Target, a DUF234 domain-containing protein from Atopobiaceae: MFEDACRQWFLWEVREGRLDVPPLEVGRWWGTNPVERCEEEIDIVLSRVDGELILGECKWNNRSVDANVLGVLKRRAELLPGGRDTQLFLFSKSGFERECRERALADGNVRLVDVGEML

Starting binder, a nanobody: QVQLQESGGGLVQAGGSLRLSCAASGSILRVIAMGWYRQAPGKQRELLASINLGGRTEYADSVKDRFTISRDNAKNTVYLQINSLKPEDTAVYYCNSFVLLDDGRYPQYWGQGTQVTVSS

Co-folded model of the target and the binder:
């Protein structure tokens, strides 16, 4: 699955020293959104030894990722204790729309990763 | 699986204090973070405070001067000291735990809640 490939890319980048994130574990989160009374999922959770989180969302489709995907990831992160102000990653098969890239640059805590970059 | 048990709620007069406790038990590889939420009748559940494995805390602005979260790492237990209580603090208080299981999953667990009632 693409999510598994994104998790393996994380582990590889850390091993190679290209990400300054000493991971303890990589997995996924799922839980209940008590406000909207629905299930939520975050595709990638990386827990660091110091207890900090890195969170990610993976999109494998033929459409560029828009800014709404980033907004949804941020909302989901806020549902977690300790998820506020954490580092966020978006992974895309088909790239990112201009407004998504602009918002990610402005936010400073968001990294966008294209599948071509993962090769 | 994982269970969360809250305790310490009750009836208290305005201006009073309570100490809430939440203990996590079960097959847990690691507790990543724990937090306290509350839900008043007719309102949405809100995050009040959290503490992570490294001891970093976060507080909602509405409570940060009156509430204090702490953790006993050895017991997988968090505490919420709630001071200077007001009638508007009346709510069910829920514990939440974000954990890592031995199969690599990161589930979130909720306690059943403990009622805090603040009388005038």
């Amino acid at each position: 699955m693409f999510e598994d490939a994104c998790r393996q890319w994380f582990l590889w980048e850390v091993r190679e020293g290209r990400l300054d994130v000493p991971p303890l574990e990589v997995g996924r989160w799922w839980g209940t959104n008590p406000v909207e009374r629905c299930e939520e999922e975050i595709d990638i959770v990386l827990s660091r030894v110091d207890g900090e989180l890195i969170l990610g969302e993976c999109k494998w489709n033929n459409r560029s990722v828009d800014a709404n995907v980033l907004g949804v990831l941020k909302r989901r992160a806020e549902l977690l204790p300790g998820g506020r102000d954490t580092q966020l990653f978006l992974f895309s098969k088909s790239g990112f729309e201009r407004e998504c890239r602009e918002r990610a640059l402005a936010d400073g805590n968001v990294r966008l990763v294209d599948v071509g970059e993962m090769l | 699986q994982v269970q969360l048990q809250e305790s310490g709620g009750g009836l208290v007069q305005a201006g009073g204090s309570l100490r809430l406790s939440c203990a996590a038990s079960g097959s847990i590889l690691r507790v990543i973070a724990m937090g306290w939420y509350r839900q008043a009748p007719g309102k949405q559940r809100e995050l009040l405070a959290s503490i992570n494995l490294g001891g970093r805390t976060e507080y909602a602005d509405s409570v940060k001067d009156r509430f204090t979260i702490s953790r006993d790492n050895a017991k997988n237990t968090v505490y919420l000291q709630i001071n200077s209580l007001k009638p508007e603090d009346t709510a069910v208080y829920y514990c939440n735990s974000f954990v890592l299981l031995d199969d690599g999953r990161y589930p979130q667990y909720w306690g059943q809640g403990t009622q805090v009632t603040v009388s005038s």

The site combines target strands, including L24 to G27, W29, V45, S47 and G51 to L53, with the loop around P81. Binder F98 and Y106 in CDR3 cover the strands, CDR2 meets target D50 to E52, and several binder residues surround target P81. Numbering is sequential along each chain. All structures and binding effects here are computed, not measured. Each mutant is made from the reference, the best design so far.

## Mutant 1: positions 56 and 108

With R to Q at position 56 and Q to Y at position 108, the mutant is predicted to perform worse than the reference. Binder R56 loses the charge that pairs with target E52, and a bulkier residue replaces the glutamine against target W29. No reliable pose emerges, and either change could be responsible.

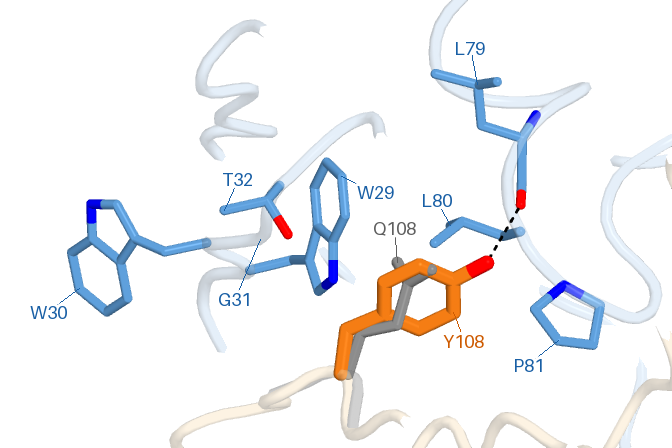
Q to Y at position 108, with the old side chain gray, the new one orange, and target residues including W29 and L80 blue. Each close-up shows one of several predicted models, with close polar atoms joined by dashes; only those that persist from model to model count as bonds in the text.

## Mutant 2: positions 50, 53, 106 and 107

Given S to N at position 50, L to Y at 53, Y to K at 106 and P to I at 107, the binder ends up with weaker predicted binding. Its placement is uncertain, but lysine probably cannot replace a ring that lies across target G27 to W29, V45 and S47.

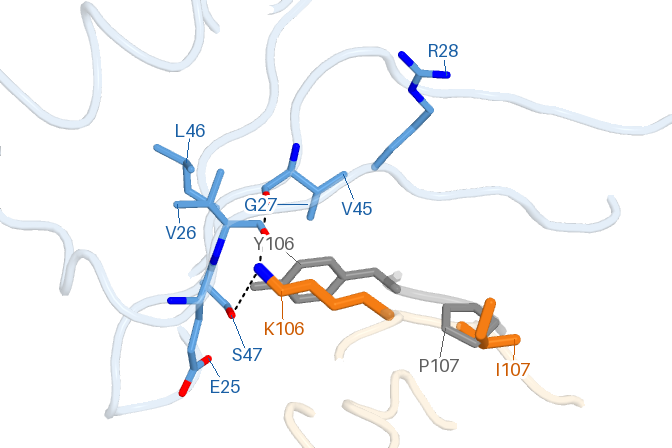
Y to K at position 106 and P to I at 107, with target G27, V45 and S47.

## Mutant 3: positions 29, 50, 54 and 106

Once L to V at position 29, S to A at 50, G to A at 54 and Y to F at 106 are in the sequence, expected affinity is lower. The changes remove hydroxyls beside target P81 and S47 and replace a glycine whose backbone hydrogen-bonds to target D50. Without a dependable pose, the cause remains open.

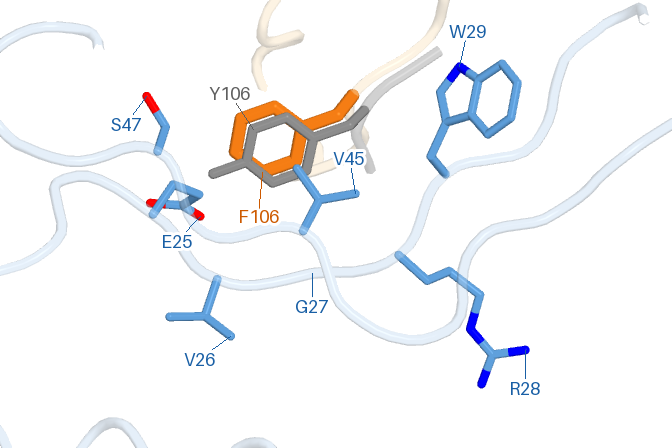
Y to F at position 106, with target E25 to W29, V45 and S47.

## Mutant 4: positions 52, 58, 59 and 106

The computed effect of N to S at position 52, E to R at 58, Y to K at 59 and Y to R at 106 is detrimental. The new contacts are unresolved. Plausible costs include losing the ring at 106, disturbing binder N52's hydrogen bond to target E52, and placing positive charges near target R84.

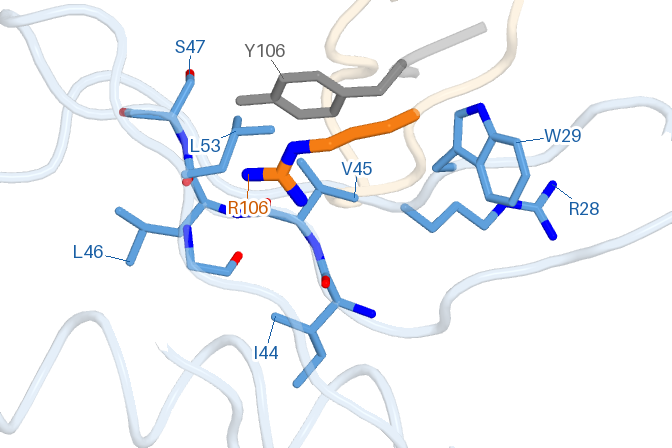
Y to R at position 106, overlaid on the reference pose, with target W29, V45 and S47.

## Mutant 5: positions 35, 53, 59 and 108

As a result of G to M at position 35, L to N at 53, Y to E at 59 and Q to I at 108, predicted affinity falls. Binder G35 sits just within reach of target P81, so methionine may crowd it, though no trustworthy pose confirms this.

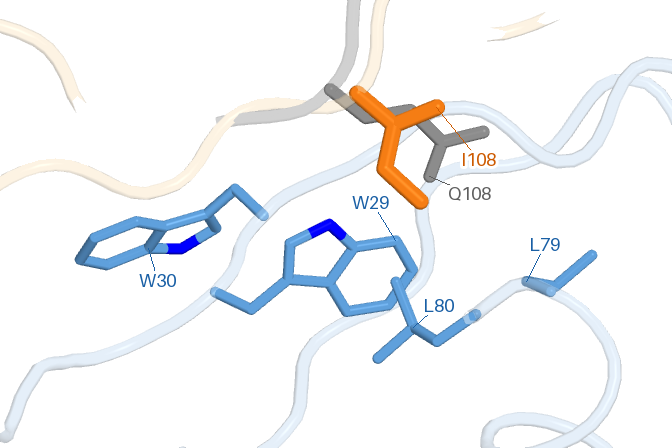
Q to I at position 108, with target W29, L79 and L80.

## Mutant 6: positions 30 and 56

Changing R to K at position 30 and R to N at position 56 is predicted to leave a poorer binder, with no settled pose. Lysine keeps the charge of the arginine resting on target L24, whereas asparagine cannot keep the salt bridge to target E52, making it the likelier cost.

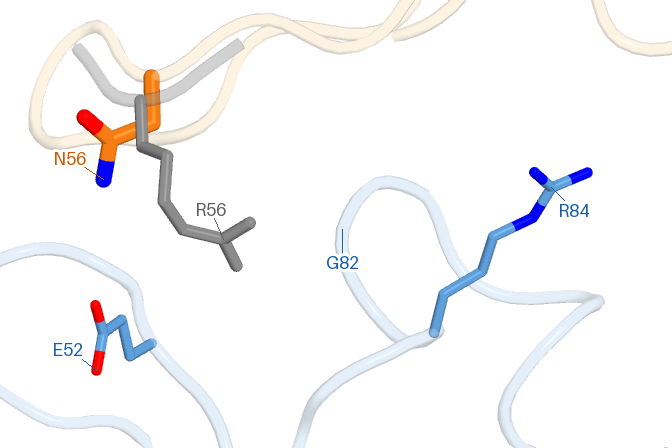
R to N at position 56, with target E52, G82 and R84.

## Mutant 7: positions 53 and 58

With L to T at position 53 and E to Y at position 58, the mutant is predicted to perform better and becomes the reference. Threonine, like leucine, only grazes target V49 to G51. Tyrosine gives up target G82 but stays against R84, where a ring may suit the flat guanidinium group. Binder R56 gains a hydrogen bond to the target R84 backbone and binder I32 reaches target G51, while binder Y106 loses target W29.

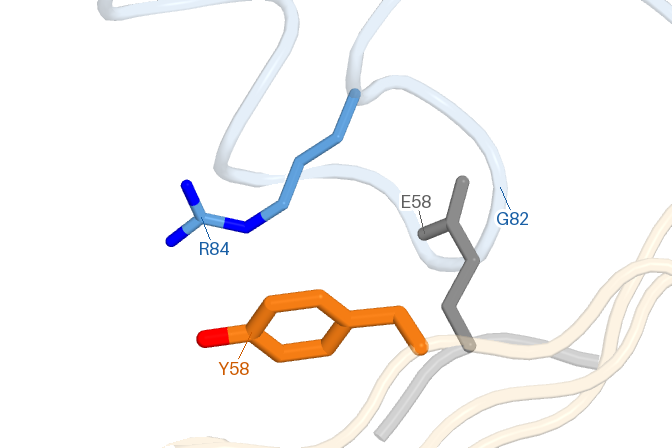
E to Y at position 58, with target G82 and R84.

## Mutant 8: positions 35 and 96

Given G to Y at position 35 and N to F at position 96, the binder ends up with far weaker predicted binding. Both original residues are small and lie near target P81. The mutant cannot be placed reliably, perhaps because two rings leave the proline no room.

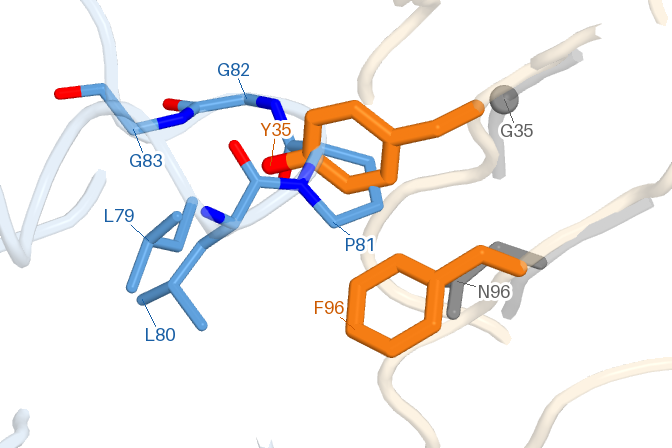
G to Y at position 35 and N to F at 96, overlaid on the reference pose, with target L79 to G83.

## Mutant 9: positions 33 and 54

Once A to Y at position 33 and G to S at position 54 are in place, expected affinity is far lower and the pose is in doubt. Tyrosine may overfill the space where alanine meets target P81, and serine may strain the backbone that bonds to target D50.

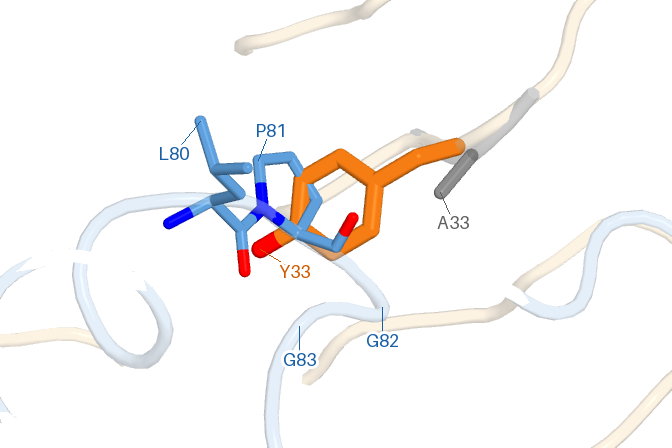
A to Y at position 33, overlaid on the reference pose, with target L80 to G83.

## Mutant 10: positions 56 and 58

The computed effect of R to G at position 56 and Y to I at position 58 is strongly detrimental. No clear pose results, plausibly because the mutant lacks both the ring against target R84 and the arginine that ties target E52 to the G82 and R84 backbone.

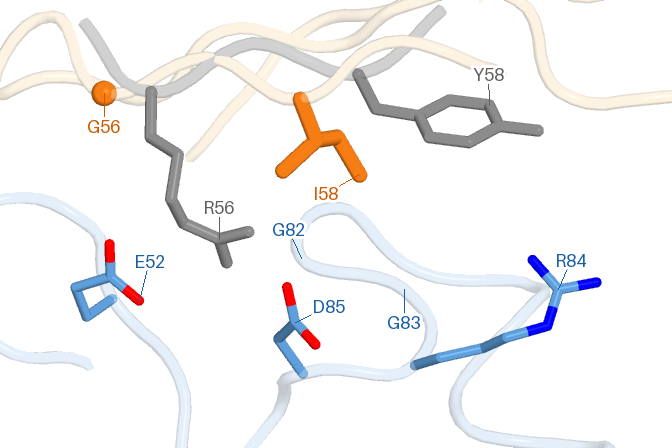
R to G at position 56 and Y to I at 58, with target E52, G82 and R84.

## Mutant 11: positions 53, 98, 102 and 107

After T to I at position 53, F to L at 98, D to E at 102 and P to G at 107, predicted affinity is about unchanged, and the reference stays. Binder F98 touches target W29, V45, L53, L80 and P81, of which leucine keeps only L53. The pose shifts, and binder I32 and Q44 also lose contacts. The contacts do not explain this tolerance.

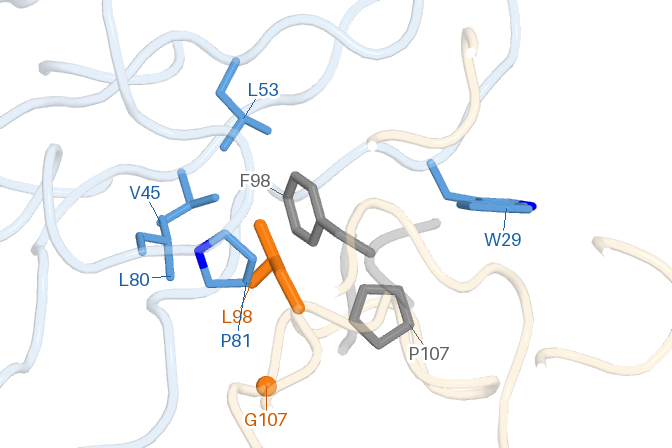
F to L at position 98 and P to G at 107, with target W29, L53 and P81.

## Mutant 12: positions 53 and 102

Changing T to L at position 53 and D to R at position 102 is predicted to leave a poorer binder. Leucine brushes only target G51, where threonine skims V49 to G51, and binder residue 102 makes no lasting contact either way. These small differences offer no clear explanation.

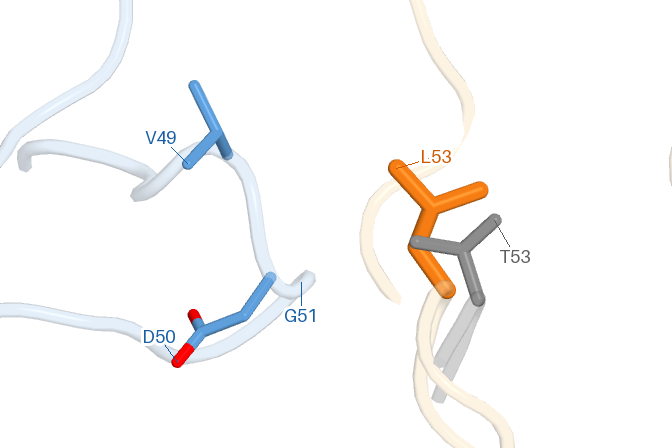
T to L at position 53, with target V49, D50 and G51.

## Mutant 13: positions 35, 104, 106 and 108

With G to E at position 35, G to M at 104, Y to H at 106 and Q to K at 108, the mutant is predicted to perform far worse than the reference. Its pose is uncertain, but new charges beside nonpolar target P81, W29 and L80 would probably be costly to bury.

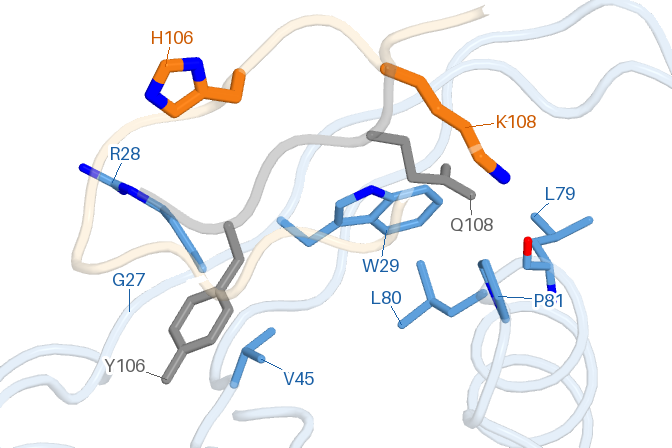
Y to H at position 106 and Q to K at 108, overlaid on the reference pose, with target W29, V45 and L80.

## Mutant 14: positions 50 and 53

Given S to A at position 50 and T to P at position 53, the binder ends up with far weaker predicted binding and no convincing pose. Alanine removes a polar group beside target P81, and proline may distort the CDR2 turn facing target V49 to G51.

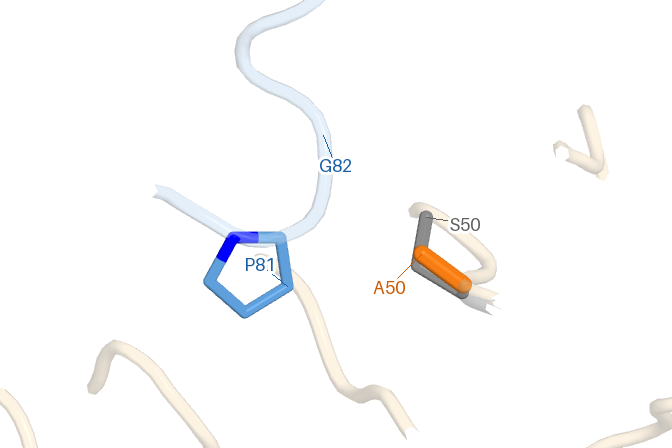
S to A at position 50, overlaid on the reference pose, with target P81 and G82.

## Mutant 15: positions 29 and 106

Once L to F at position 29 and Y to D at position 106 are present, expected affinity is far lower. Binder L29 has no stable contact to lose, so although the new pose is unresolved, suspicion falls on aspartate, which removes the ring from target V45 and brings like charge toward target E25.

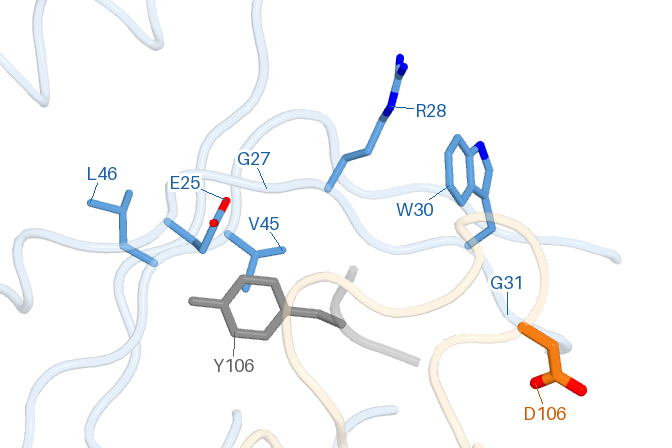
Y to D at position 106, overlaid on the reference pose, with target E25, G27 and V45.

## Mutant 16: positions 50 and 108

The computed effect of S to D at position 50 and Q to L at position 108 is strongly favorable, and this mutant becomes the reference. Aspartate stays against target P81 and adds a hydrogen bond to the target G82 backbone. Leucine gives up glutamine's hydrogen bonds to target W29 and L79 and lays a nonpolar surface against W29 and P81. Either change may drive the gain, which comes despite binder Y37 and Q44 losing their contacts with target L79 and V35.

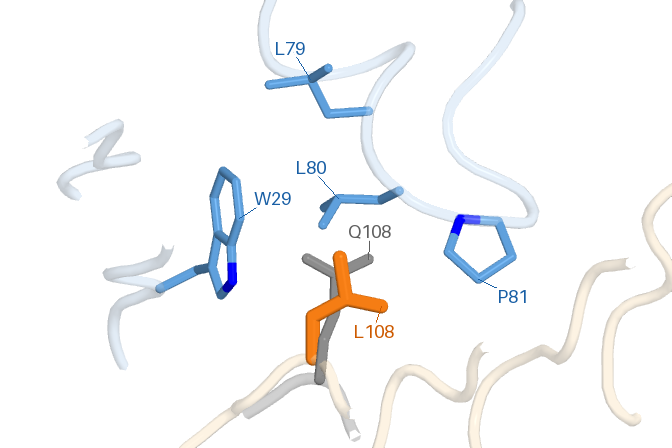
Q to L at position 108, with target W29 and L79 to P81.

## Mutant 17: positions 100, 102, 106 and 107

As a result of L to V at position 100, D to E at 102, Y to F at 106 and P to G at 107, predicted affinity rises, and all four changes are kept. Phenylalanine loses the hydrogen bonds to target E25 and S47 but extends its packing to V26 and W29, suggesting that the ring matters more than the hydroxyl. Valine still meets target E25, and binder residues 102 and 107 remain peripheral. Binder R30 gains a bond to the target V49 backbone, while binder I32, R56 and L108 each lose a contact. No single change can take the credit.

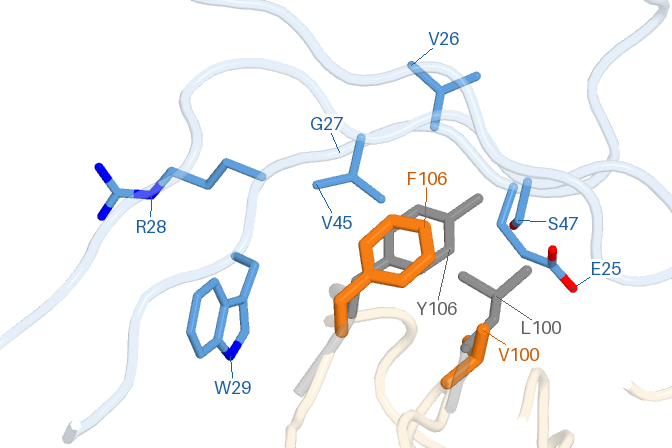
Y to F at position 106 and L to V at 100, with target E25 to W29, V45 and S47.

## What the target asks of a binder

Mutant 17 is the best design, with a confidently modelled interface and far better predicted binding than the start: QVQLQESGGGLVQAGGSLRLSCAASGSILRVIAMGWYRQAPGKQRELLADINTGGRTYYADSVKDRFTISRDNAKNTVYLQINSLKPEDTAVYYCNSFVVLEDGRFGLYWGQGTQVTVSS

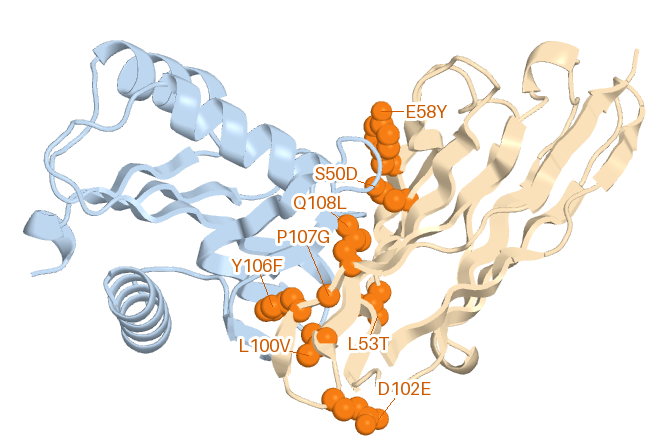
The final complex, with the target pale blue, the binder pale orange, and side chains that differ from the start as orange spheres.

The predictions favor a nonpolar CDR3 face, with phenylalanine or tyrosine at binder position 106 across the target strands and leucine at 108 against target W29. Binder F98 links the strands to target P81, although leucine is tolerated there in one combination.

In CDR2 they favor aspartate at 50 for the target G82 backbone, arginine at 56 for target E52, and tyrosine at 58 against target R84, introduced together with threonine at 53. Binder N52 and G54 supply further hydrogen bonds.

They disfavor bulky residues at binder positions 33, 35 and 96 around target P81, charge at 35, 106 or 108, proline at 53, and loss of R56. Because every mutant combines changes, each of these preferences is an inference that may depend on the surrounding sequence.